# Substitutions in a minibinder against a putative nickel-responsive regulator

The target was a putative nickel-responsive regulator from bacteria.

Target sequence: MERLTISLDSDLAQQFDEYLKAQGYSNRSEGMRDLIREKLEQQSIQKQQEELKSDANCIGSITYIYDHQERELASKLAKVQHDHHNIAISSLRIPLDHHHCMETIMLNGQTSKVRAFCNEIIAKPGIRHGKAYLVPVEVKHSKHEGQDHIHNTPQN

Starting minibinder sequence: SKYRRFLRFARAALANGRATATAVPLDPETGDVFASFELPVRVRRGGRPERIPVGVTKRLPLPPDDDASDAEIRALADRVARQIVREVRAALQ

Structure prediction before any mutation:
Amino acid sequence: MERLTISLDSDLAQQFDEYLKAQGYSNRSEGMRDLIREKLEQQSIQKQQEELKSDANCIGSITYIYDHQERELASKLAKVQHDHHNIAISSLRIPLDHHHCMETIMLNGQTSKVRAFCNEIIAKPGIRHGKAYLVPVEVKHSKHEGQDHIHNTPQN
Amino acid sequence: SKYRRFLRFARAALANGRATATAVPLDPETGDVFASFELPVRVRRGGRPERIPVGVTKRLPLPPDDDASDAEIRALADRVARQIVREVRAALQ
């Protein structure tokens, strides 16, 4: 049995305890184990379904909130976007107040690579409310006088 | 260069020239560039007017030909500036 120690803000810890009570869990460890298991099962099912399909392109976005005035975090986010410019095609950053901004990155690329990019951002310390919305698309080629034209058509 | 001309025209088209912009060429074969803009935008928060620095990045193709005219580069810059204004306006409404 492995033992893990985690630190939570007091407000978050209180919300977690309220959730545990509402769901009928007897302790934090039981609740945490079930949350971890559910998340890992969701990821395993998703990965399995993607492996059964070709690694199709997707389009989408990731939105998150962070403190833009924390220079180290802001620098890391800019670097991640720059290093993945083939996926992160545009972004919009709106200051909400002196210590919060909302940023959305528009995404286009192979589903596996886009998902990994999103997970890297969401996992960064200081990123809050990170959420990705991804739509798989079928890449179609059309030709006009010998030039390829690529169209991304949603698969639904 | 076409990059410097593009940035000059795009900055002039945004926020009455008050925007800053940088660009990094990504692929000399395609002319793709990664452009970053920061522009002051007037908003009202709690009834108070204020100016916030909105950031936008875009991956853009420039004409692959270095002898592209100023008119071609300006037209692209104007289209990009209009897209930025629309995106910022939609996000702030």

All structures and effects on binding described here came from prediction, and are best read as plausible estimates rather than measurements.

## 1. Mutant L26Q

L26Q ranked worse than the starting design, which served as the first template. Leu26, on the binder's first strand, had rested against target His85, whereas the glutamine mutant could not be placed reliably on the target. A polar amide was presumably a poor replacement for a hydrophobic side chain lying against the histidine ring.

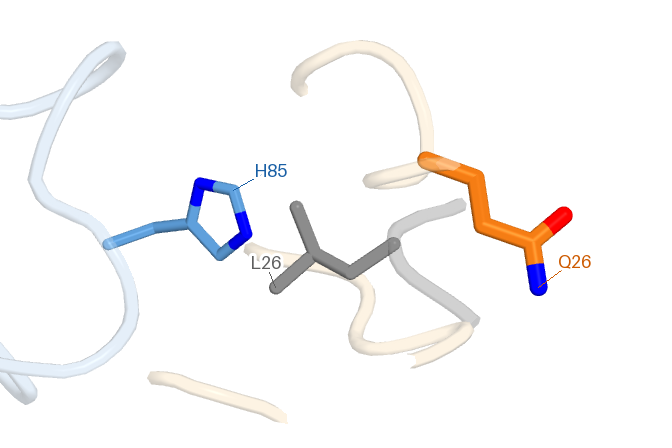
L26Q near target His85, with the mutant laid onto the earlier design's pose, the old side chain in gray, the new one in orange and the target in blue. Here and below, any dashes link polar atoms that lie close in one sampled model; only those that persist from model to model count as bonds in the text.

## 2. Mutant L26D/F34L/R45Y

Together, L26D, F34L and R45Y were predicted to be severely damaging. In the template, Leu26 and the second-strand Phe34 both met target His85, while binder Arg45 hydrogen-bonded to the backbone of target Pro95 and Leu96 and lay against the latter. The mutant had no dependable binding mode. It probably disturbed both patches at once, so no single substitution could be blamed.

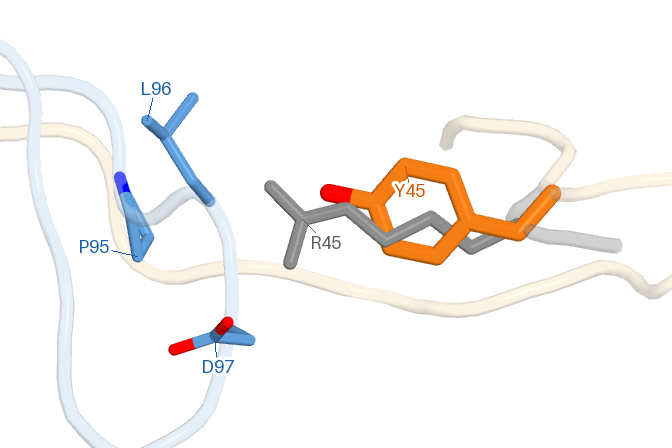
R45Y shown with target Pro95, Leu96 and Asp97.

## 3. Mutant V24L

The predicted effect of V24L was negative. Valine and leucine alike only grazed target His82 from the first strand, so the extra carbon gained nothing evident. Elsewhere, binder Thr57 lost a hydrogen bond to the backbone of target Ser91, suggesting a small shift in how the binder sat.

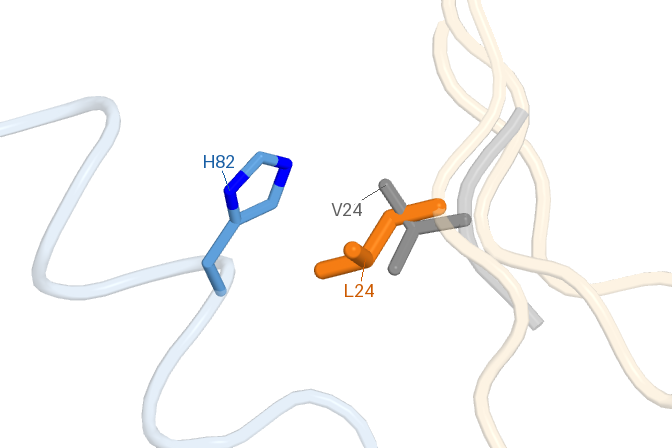
V24L beside target His82.

## 4. Mutant I52M/K58R/L92R

The mutant carrying I52M, K58R and L92R was predicted to bind more weakly. On the template's third strand, Ile52 contacted target Pro95 and Lys58 brushed target Ile89 and Ser90; on its second helix, Leu92 met target Ile94. The mutant's placement was uncertain. Introducing a charge into the leucine–isoleucine contact was a plausible cause, but that change was not tested alone.

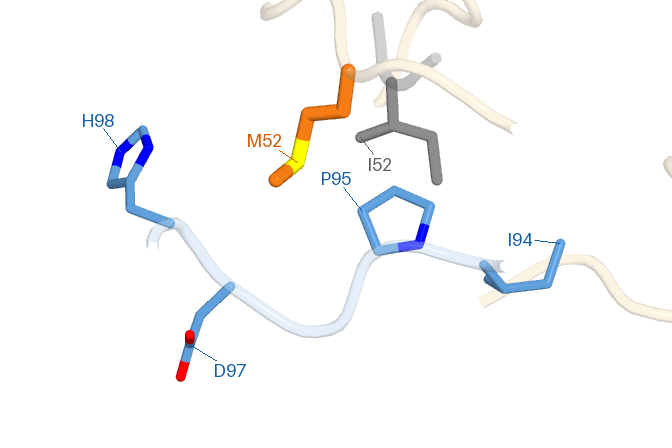
I52M with target Ile94, Pro95, Asp97 and His98.

## 5. Mutant F34Q

F34Q was predicted to be advantageous, and this mutant became the template. Where phenylalanine had leaned on target His85, glutamine lay against the helical target residue His82 and hydrogen-bonded to it. An amide can donate or accept a hydrogen bond, making it a versatile partner for histidine. The gain apparently outweighed the loss of the side-chain hydrogen bonds from binder Thr57 to target Ser91, whose backbones remained paired.

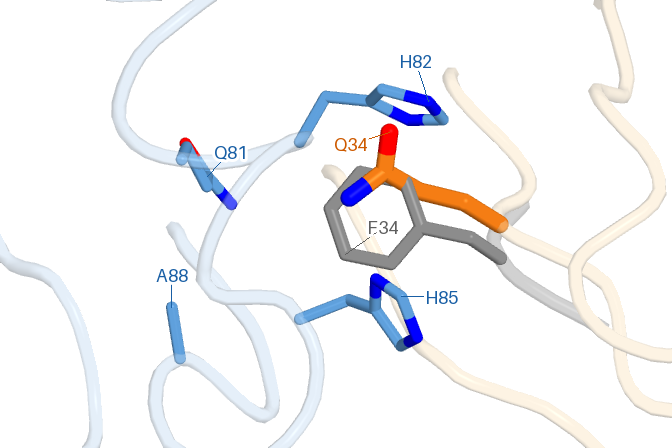
F34Q with target Gln81, His82, His85 and Ala88.

## 6. Mutant V56L

V56L ranked worse than the new template. Val56, on the binder's third strand, had only skimmed target Ser91 and Leu92, and leucine made fuller contact with target Leu92. Added hydrophobic contact often helps, so the contacts did not explain this result.

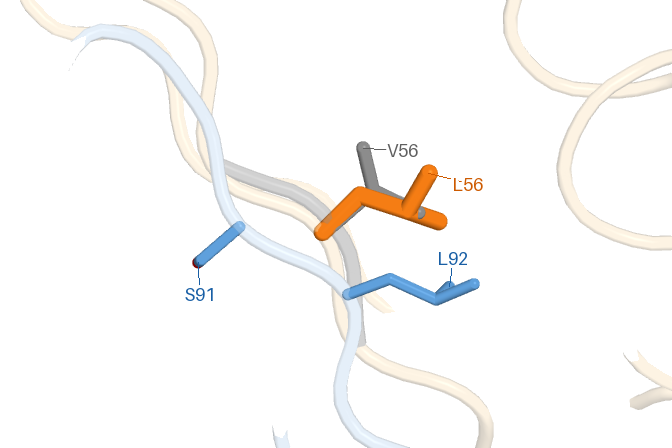
V56L next to target Ser91 and Leu92.

## 7. Mutant L26E/R45E/V54L

The combination of L26E, R45E and V54L was computed to be highly unfavorable, and no reliable complex emerged. One glutamate replaced the leucine that had covered target His85. The other could not donate the hydrogen bonds that arginine had made to the backbone of target Pro95 and Leu96. Either could have been costly, which obscured the effect of enlarging binder Val54, previously in light contact with target Leu92 through Pro95.

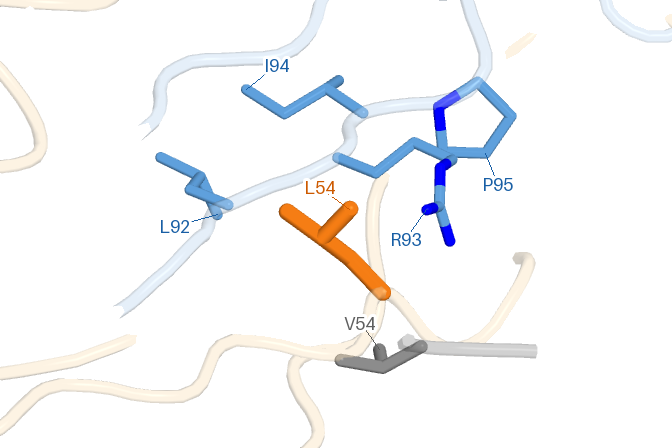
V54L alongside target Leu92, Arg93, Ile94 and Pro95.

## 8. Mutant T57V/R59L/L92M

With T57V, R59L and L92M, the design ranked far worse and its position on the target became uncertain. In the template, Thr57 and Arg59 paired backbone to backbone with target Ser91 and Ile89, as neighboring strands do in a β-sheet. Binder Arg59 also lay along target Ile89 and hydrogen-bonded to the backbone of the target loop residues His85 and Asn86. A leucine side chain cannot form those bonds, which may have contributed, although the mutant also lost the threonine hydroxyl and altered the helix residue facing target Ile94.

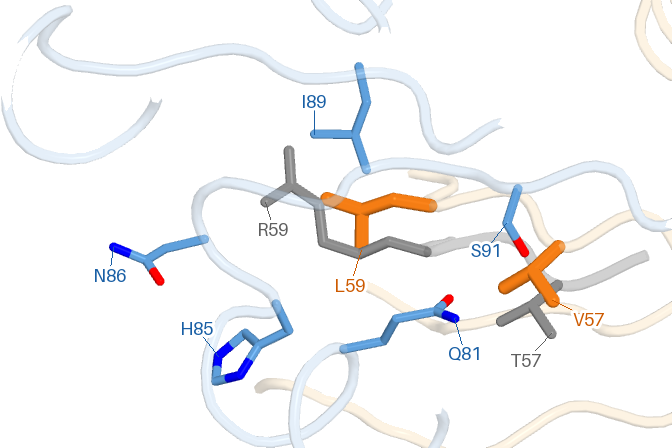
R59L and T57V with target Gln81, His85, Asn86, Ile89 and Ser91.

## 9. Mutant A91I

A91I was predicted to bind much more weakly. Alanine, on the binder's second helix, had scarcely reached target Leu92 and Ile94, while isoleucine settled against target Leu92. This contact did not account for the decline. A bulky β-branched residue may have crowded the site or suited the helix less well than alanine.

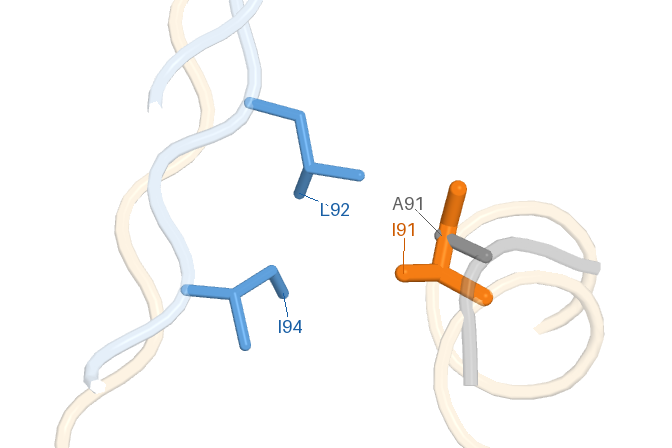
A91I facing target Leu92 and Ile94.

## 10. Mutant L26M

L26M was computed to be unfavorable. Methionine preserved the contact with target His85, but binder Gln34 lost its hydrogen bond to target His82. Taken with L26Q, this suggested that hydrophobicity alone was insufficient and that leucine's branched shape also mattered.

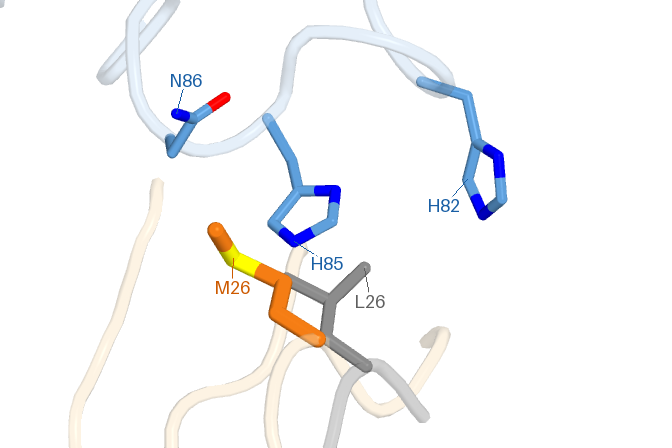
L26M near target His82, His85 and Asn86.

## 11. Mutant V54G

V54G had a strongly negative predicted effect. Valine had lightly touched target Leu92 through Pro95, whereas glycine grazed only Arg93 and Pro95 in that stretch. The surrounding interface rearranged: binder Val41 met target Pro95, binder Ile52 met target Asp97, and binder Glu50 hydrogen-bonded to target His98. Meanwhile, target Pro95 lost its hydrogen bond from binder Arg45 and its contact with binder Pro53. Glycine's flexibility probably loosened the third strand, at a cost the new contacts did not repay.

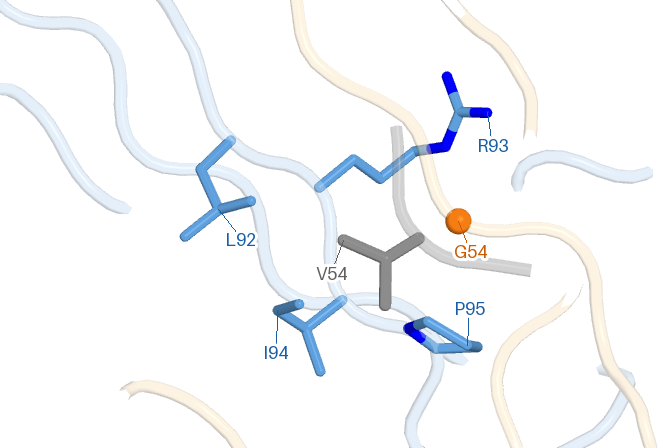
V54G with target Leu92, Arg93, Ile94 and Pro95.

## 12. Mutant P53E/T57S/R59K

P53E, T57S and R59K were jointly predicted to be tolerated, ranking about level with the template, which was retained. Binder Ser57 and Lys59 maintained the strand pairing. The lysine still lay along target Ile89 and bonded to the backbone of target His85, though not Asn86. Binder Glu53 made only glancing contact with target Arg93 and Pro95, where proline had sat against the latter, and target His82 lost its packing with binder Val24 and its hydrogen bond to binder Gln34. Compared with mutant 8, the result suggested that positions 57 and 59 accepted substitutions that conserved their chemistry.

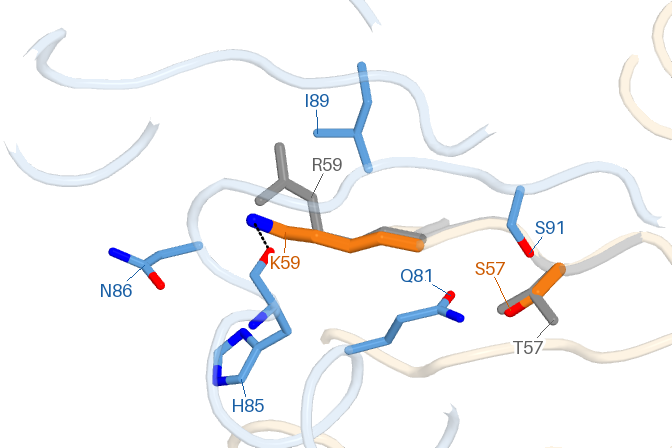
R59K and T57S with target Gln81, His85, Asn86, Ile89 and Ser91.

## 13. Mutant L26R/R45L/E87L

The mutant combining L26R, R45L and E87L ranked far worse, with no trustworthy arrangement on the target. Binder Glu87, on the second helix, had been only marginally in touch with target Leu92. The likelier causes were the charge introduced opposite target His85 and the removal of the arginine that bonded to the backbone of target Pro95 and Leu96. As in mutants 2 and 7, these effects could not be separated.

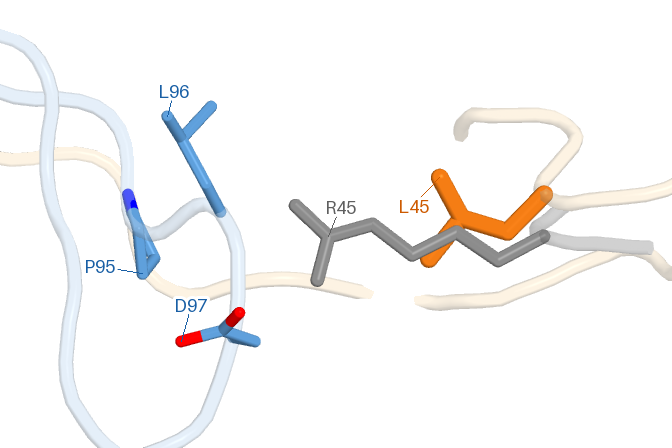
R45L beside target Pro95, Leu96 and Asp97.

## 14. Mutant V24I/G55R/V85R

The design bearing V24I, G55R and V85R was predicted to bind more tightly, and all three substitutions entered the template. Binder Ile24 rested on target His82 as valine had, keeping the β-branching that leucine lacked in mutant 3. Binder Arg55 retained glycine's backbone pairing with target Arg93 and added packing against it. This brought like charges close together, but arginines can lie alongside one another despite their repulsion. Binder position 85, on the second helix, made no persistent target contact before or after. The added packing may have helped, but no substitution was isolated as the cause.

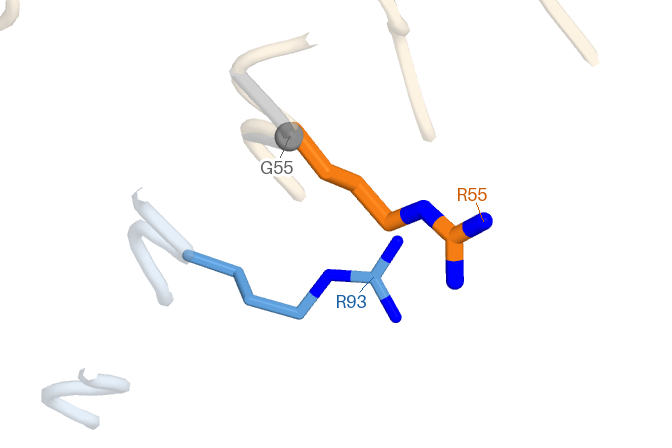
G55R opposite target Arg93.

## 15. Mutant T57Y

T57Y was predicted to be very damaging relative to the updated template. Threonine had paired through its backbone with target Ser91, whereas the tyrosine mutant found no well-defined position. Since serine had been tolerated in mutant 12, the aromatic ring was probably too large for this site in the middle of the paired strands.

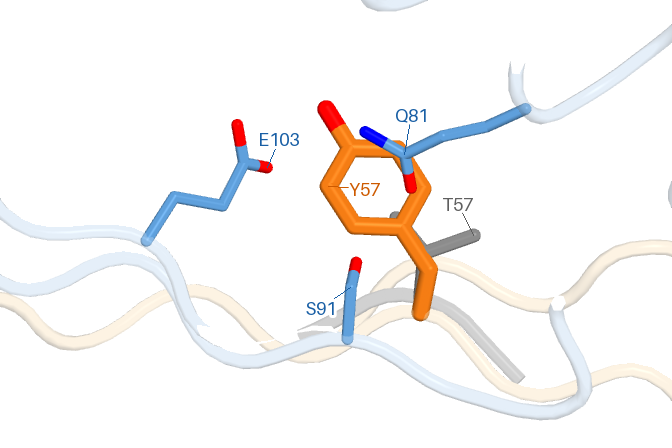
T57Y with target Gln81, Ser91 and Glu103.

## 16. Mutant R55W

R55W ranked worse and was not carried forward. Tryptophan kept the backbone pairing and packing with target Arg93, removed the like-charge pair and reached target Pro95. However, binder Ile24 lost its packing against target His82, and binder Arg45 lost both its hydrogen bond and its packing with target Leu96. The rigid ring may have gained local contact by displacing the binder at both ends of the interface.

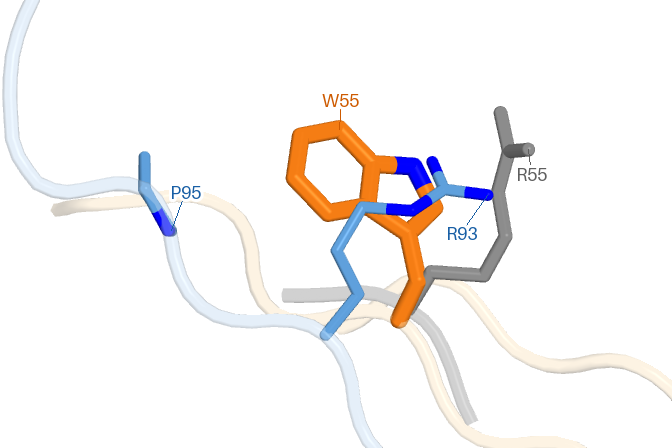
R55W next to target Arg93 and Pro95.

## The resulting design and the preferences of the target

The best design was mutant 14, which carried V24I, F34Q, G55R and V85R. It ranked far better than the starting design, and its interface was predicted with confidence.

Final sequence: SKYRRFLRFARAALANGRATATAIPLDPETGDVQASFELPVRVRRGGRPERIPVRVTKRLPLPPDDDASDAEIRALADRVARQIRREVRAALQ

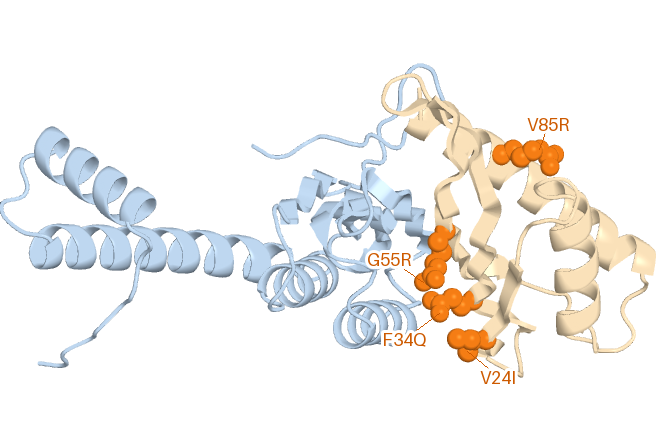
The whole final complex, with the target in pale blue, the binder in pale orange and the side chains that differ from the start as orange spheres.

The predictions favored a binder whose third strand paired with target Ile89, Ser91 and Arg93 through binder positions 59, 57 and 55. The preferred side chains appeared to be long and basic at 59, small and hydroxyl-bearing at 57, and arginine rather than tryptophan at 55. At one end of this pairing, the favored arrangement placed binder Leu26 against target His85, with a hydrogen-bonding glutamine at 34 and a β-branched residue at 24 against target His82. At the other, it kept binder Arg45 bonded to the backbone of target Pro95 and Leu96, binder Ile52 and the apparently replaceable Pro53 against target Pro95, and the hydrophobic binder residues Val54 and Leu92 against target Ile94. Binder positions 45, 52, 53, 59 and 92 were changed only in combination, so their individual requirements remained less certain.

The predictions disfavored replacing binder Leu26, especially with polar or charged residues, as well as glycine at 54, leucine at 24 or 56, isoleucine at 91 and large aromatic rings at 55 or 57. Extra contact alone was a poor guide: the better-ranked designs preserved the strand pairing together with the contacts at both of its ends.